Reading the interface of a minibinder

The starting design is a 68-residue helical minibinder that lies against a large polyvalent protein associated domain-containing protein from Neisseriaceae. Structures and outcomes alike come from computational prediction, assessed at the interface, and are not measured.

Target: MQANIYTIPVKFDIWDTQYTITDHGDSLSIECPRRQYERGNSQSWGLGYYTETVTHPNQIALIRKMAESGRAGLLSKNSMACFSVEEVIFGLPNAYGWTPEDFD

Starting design: MENFEGLNLNAEERARLLEELAYRLIRLARREGLASRESKELRVAIFDFAHRYMEPDEMRAVFRRVFP

Backbone model:
Amino acid sequence: MQANIYTIPVKFDIWDTQYTITDHGDSLSIECPRRQYERGNSQSWGLGYYTETVTHPNQIALIRKMAESGRAGLLSKNSMACFSVEEVIFGLPNAYGWTPEDFD
Amino acid sequence: MENFEGLNLNAEERARLLEELAYRLIRLARREGLASRESKELRVAIFDFAHRYMEPDEMRAVFRRVFP
């Protein structure tokens, strides 16, 4: 079974990092950069990762839309709403009934 | 919410607080939309709290309940 892999680059302060999405068809596995806030230790910023699994069909479709664009987030066609990469991955637009057709 | 002394809350209390913030967002967004200034500020606060005070497993459990 072959899975598609997408990368969404992001910049946290001075560090470049990325989300990596593995699309298994019925689910997504997402390697998410860990956010760490340690005073005086910028070397730990963005170095760790954790994995999220997404199985809701509309949430999968929204994340696919974002991944295909390569942008870190979604912008609605009427420009009334912008969702960050984290908001998309954790299901905010899905929970409010947004669909891929609502976005550019 | 930045003054909660989040370091002193146990995991259940943090989860309940995050869930309360998410329900406030639902009510606010229903009235004013997700793009209003107050909704945008609350969206930022929710994710800042989660990332600052909670482990990924903890915040996932809350978000899965609130954003099914």

Residues belong to the binder unless marked as the target's. A29, L34, F47, M59, F63 and F67 cover a hydrophobic patch that includes target F83, F90, L92 and Y96. Around it, R43, E55 and R60 form salt bridges with target E87, R34 and E52, respectively. Each step mutates the working design, the best so far.

The first step pairs F47T with E55V. F47 packs against target E86, E87 and F90, and E55 bridges to target R34. Does the variant outperform the working design? No, it is predicted to underperform badly, with no reliable placement on the target. Losing a broad aromatic ring, a charge pair or both could explain this.

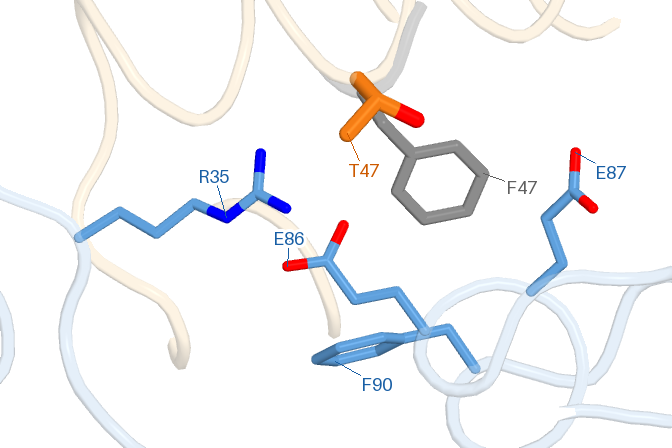
F47T, overlaid on the earlier pose, near target R35, E86, E87 and F90, with old side chains gray, new ones orange and target residues blue. Each close-up shows one of several predicted models, with close polar atoms joined by dashes; a bond that most other predictions lack is treated as absent in the text.

H51 rests on target R35 and E86 and hydrogen-bonds to the latter, while R64 grazes target T53. Where does H51N with R64L stand? Behind the working design, as predicted. Asparagine keeps the hydrogen bond and the target R35 contact but stops packing on target E86, and L64 has no steady partner. The histidine ring may supply useful surface as well as polarity.

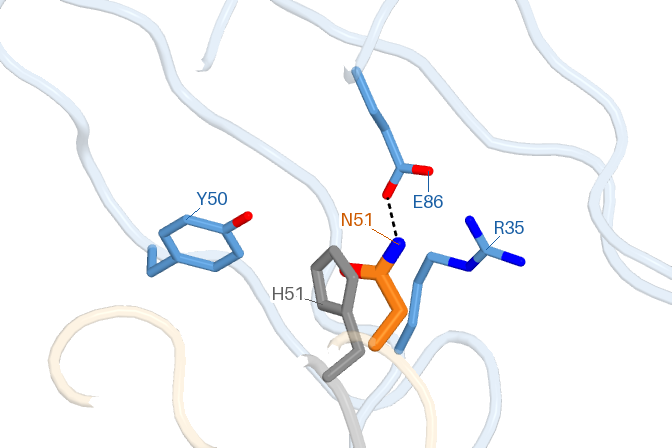
H51N beside target R35, Y50 and E86.

A11P and A22L change helix 1 residues that have no steady target contact. Is this an upgrade? Yes, a predicted upgrade, and both are carried forward. Neither new residue engages the target, though F67 gains target Y96 and leaves target G91, and M59 leaves target Y50. The benefit may be indirect, through how the helices settle.

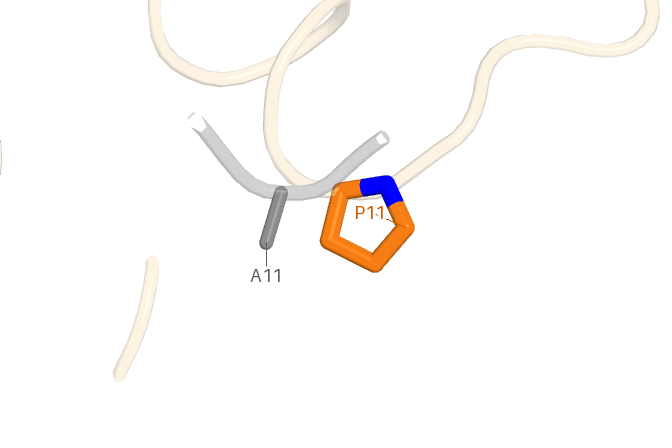
A11P, with no target residue close enough to draw.

Next come R30A and L34P. R30 has no steady partner, whereas L34, in a loop, packs against target F83, L92 and Y96. Does this pair beat the working design? No, it is predicted to underperform. P34 touches target Y96 and W98 but gives up target F83 and L92, and F67 loses target Y96. Proline probably lacks leucine's reach across the patch.

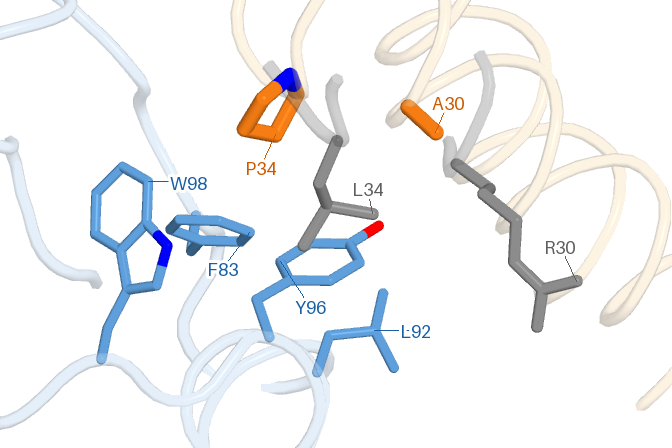
L34P and R30A, with target F83, L92, Y96 and W98.

H51K replaces the histidine contacting target R35 and E86, and P56L the proline resting on target Y50. Where does that leave the design? Far behind in the prediction, with no dependable pose. Lysine would bring positive charge near target R35, and leucine lacks the rigid ring that suits the start of helix 3. Either might be responsible.

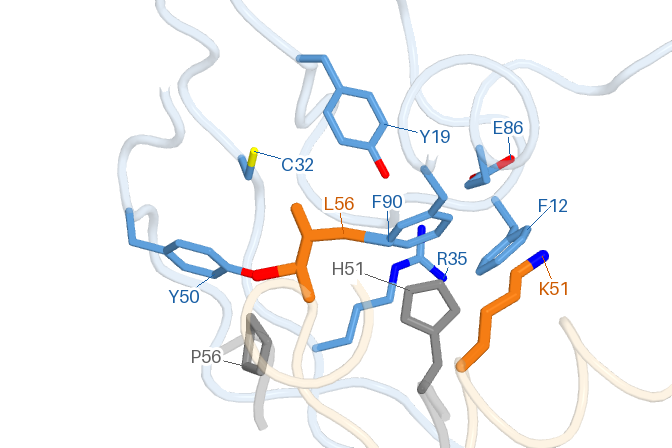
H51K and P56L among target residues including R35, Y50, E86 and F90.

N10T alters a loop residue without steady target contact, and M59R the methionine lying on target F90. Are they an upgrade? No, a large predicted downgrade, and the binder cannot be placed with confidence. Forcing a charge into hydrophobic packing seems the likelier cause.

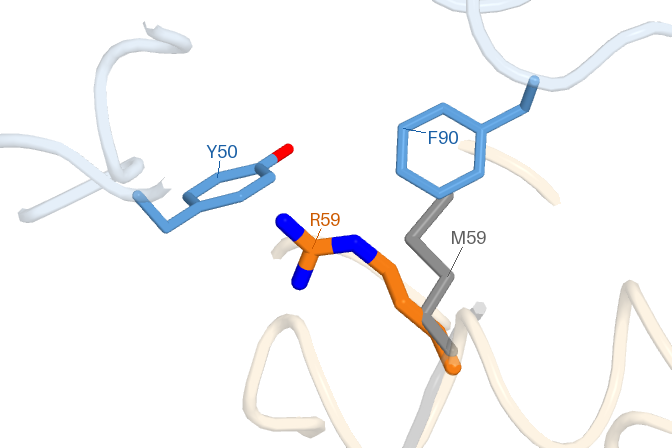
M59R, overlaid on the earlier pose, near target Y50 and F90.

L34P returns, now with P56N, changing the residues that meet target F83, L92 and Y96 and target Y50. Does this combination come out ahead? No, it is predicted to fall far short. P34 touches target F83, Y96 and W98 but again misses target L92. N56 still meets target Y50, and R64 gains a salt bridge to target E52. The drop exceeds that with L34P and R30A, suggesting a further cost from P56N.

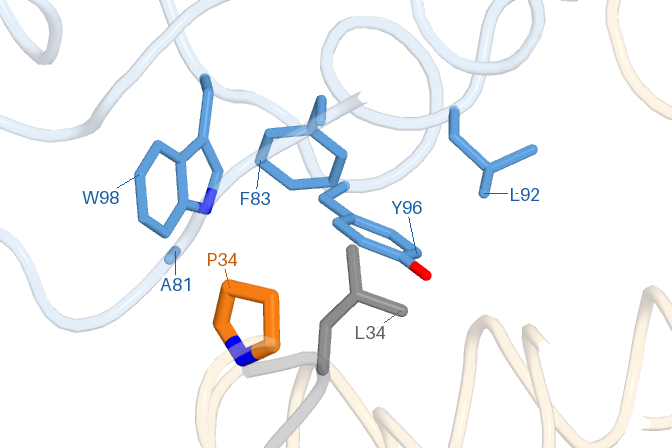
L34P with target A81, F83, L92, Y96 and W98.

R52 leans on target Y37, and R60 pairs with target E52. Where do R52K and R60P put us? Well behind the working design, by prediction, without a trustworthy pose. Lysine preserves the charge at 52, so suspicion falls on proline, which cannot form the salt bridge and may distort helix 3.

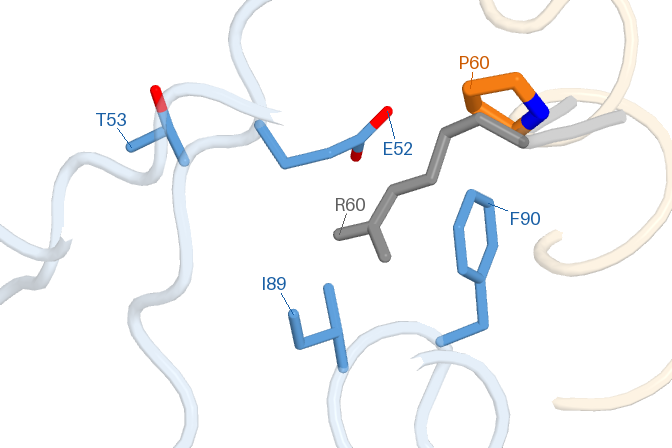
R60P, overlaid on the earlier pose, near target E52, T53, I89 and F90.

Now R30A is paired with D48E, and neither original residue holds a steady target contact. Is this an upgrade? Yes, the model favors it, and both join the working design. The new residues also lack steady partners, so contacts do not explain the gain, though glutamate generally suits helices better than aspartate. The result also points to L34P as the liability in its earlier pairing with R30A.

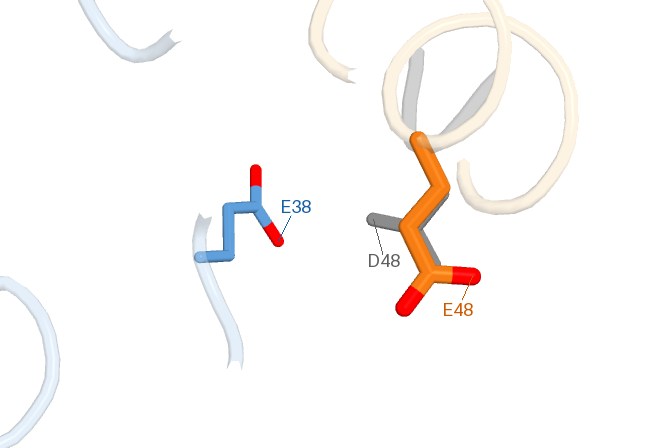
D48E near target E38.

Consider I26M with R43V. I26 only brushes target Y96. R43 hydrogen-bonds to the backbone of target C82, packs on target F83, E87 and L92, and forms a salt bridge with target E87. Does the variant do better? No, it is predicted to do far worse, and no convincing pose emerges. Short, nonpolar valine can supply neither arginine's reach nor its polar bonds, making it the main suspect.

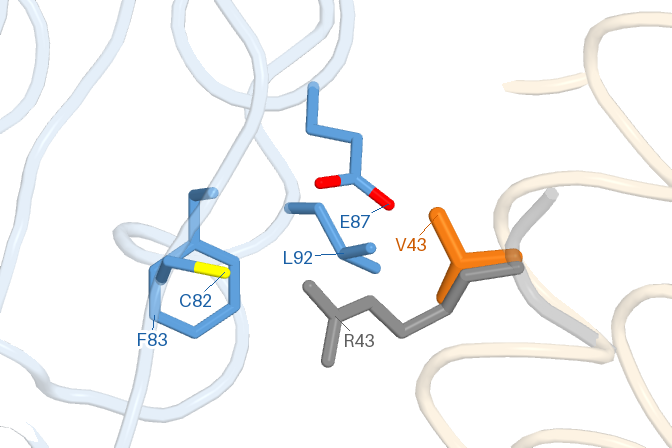
R43V, overlaid on the earlier pose, near target C82, F83, E87 and L92.

A35 sits against target A81, and M59 against target F90. How does A35Y with M59I compare? It trails by a wide predicted margin. Both contacts survive, but L25 and L34 lose target L92. A bulky tyrosine or a branched isoleucine may prop the binder away from the patch.

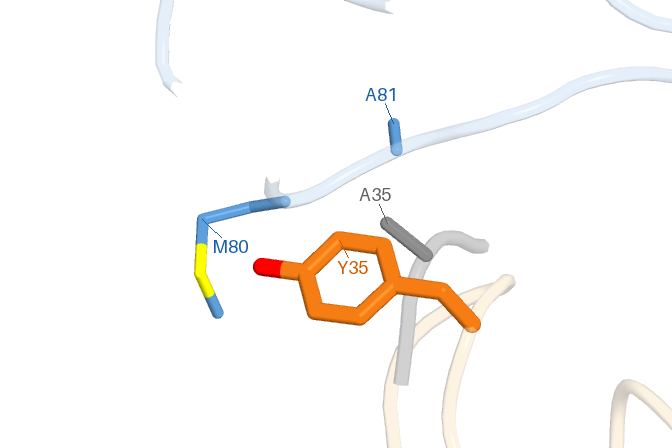
A35Y beside target M80 and A81.

M54G changes a loop residue with no steady partner. R60M changes the arginine that hydrogen-bonds to the backbone of target T51 and pairs with target E52. Is that an upgrade? No, a steep predicted downgrade, with the placement left uncertain. Like proline, methionine removes the charge at 60, which may be the shared problem, although glycine could also loosen the loop.

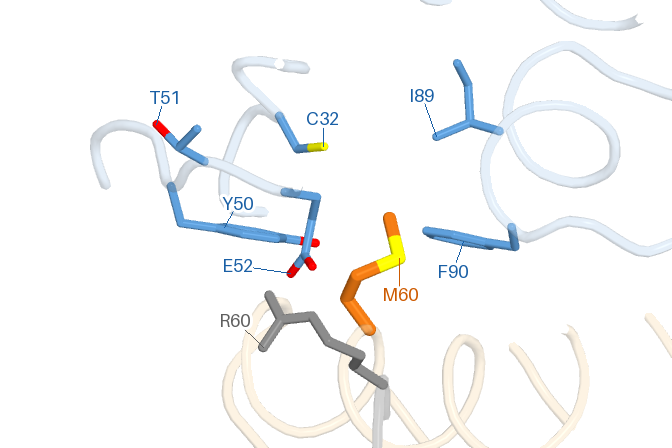
R60M among target residues including Y50, T51, E52 and F90.

R14 makes no steady target contact, while K40 packs on target C82. Do R14A and K40R together outperform the working design? Yes, they are predicted to, and both are kept. Neither A14 nor R40 holds a steady contact, so the touch on target C82 appears dispensable. The contacts leave the improvement unexplained.

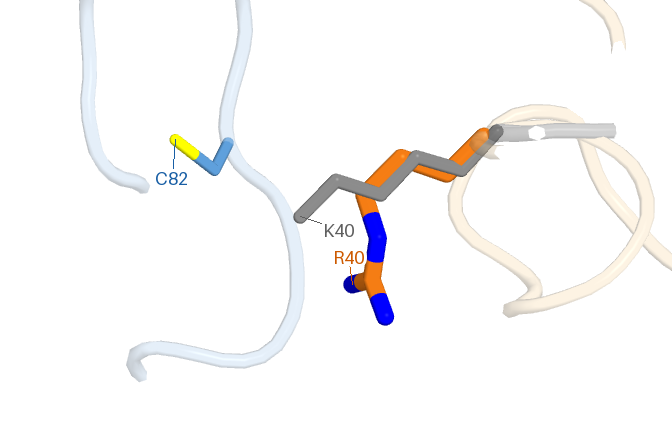
K40R near target C82.

P56R and F63Y alter the helix 3 residues resting on target Y50 and F90, respectively. Where does this variant land? Far behind in the model, with no reliable docking. Proline's shape may again be missed, and tyrosine's hydroxyl may be unwelcome in hydrophobic packing.

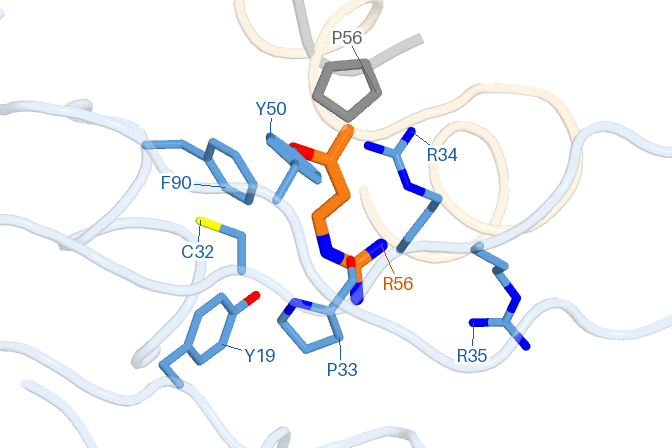
P56R, overlaid on the earlier pose, near target residues including R34, R35 and Y50.

A29 packs on target Y96, and P56 on target Y50. Is A29M with P56S an upgrade? No, it is a large predicted downgrade. Both contacts remain, and serine adds a hydrogen bond to the backbone of target R35. But the binder shifts: L34 loses target L92, and E55 loses its salt bridge to target R34. Extra bulk at 29 or extra freedom at 56 may unseat it.

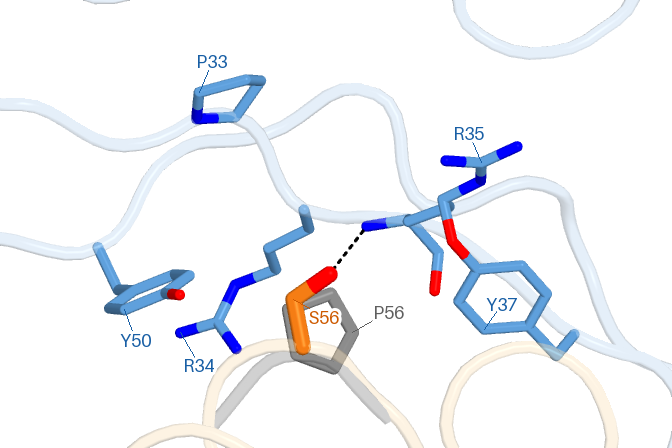
P56S near target residues including R34, R35 and Y50, with the old binder overlaid on the new pose.

Take M54F, at a residue without steady target contact, and P56A, at the proline on target Y50. Does this pair surpass the working design? No, it is predicted to underperform heavily. F54 merely skims target R39, A56 still meets target Y50, and R60 gains target F90. Contacts hardly explain the drop. Since large, small and polar replacements at 56 all accompany losses, proline's backbone constraint may be what matters.

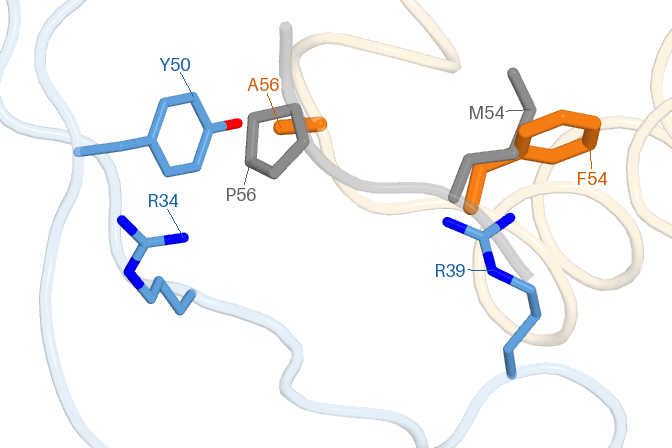
P56A and M54F with target R34, R39 and Y50.

The best design carries A11P, R14A, A22L, R30A, K40R and D48E. It is predicted to bind far better than the start, with a confidently modelled interface, although none of these new side chains steadily touches the target.

Final design: MENFEGLNLNPEEAARLLEELLYRLIRLAAREGLASRESRELRVAIFEFAHRYMEPDEMRAVFRRVFP

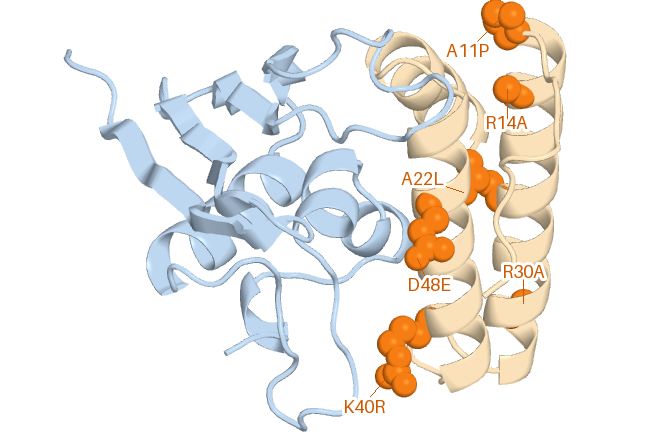
The final complex, with the target pale blue, the binder pale orange and the changed side chains as orange spheres.

What does this target want? The predictions favor a close-fitting hydrophobic face: F47, M59 and F63 on target F90, and L25, A29, L34 and F67 over the region of target L92 and Y96. Around it they favor arginines at 43 and 60 for target E87 and E52, glutamate at 55 for target R34, histidine at 51 for target R35 and E86, and proline at 56 against target Y50.

They disfavor proline at 34, added bulk at 29 or 35, charge or branching at 59, and removal of the salt bridges. Because mutations come in pairs, these preferences for single positions remain inferences. The predicted gains come from keeping the central contacts and adjusting the residues around and behind them.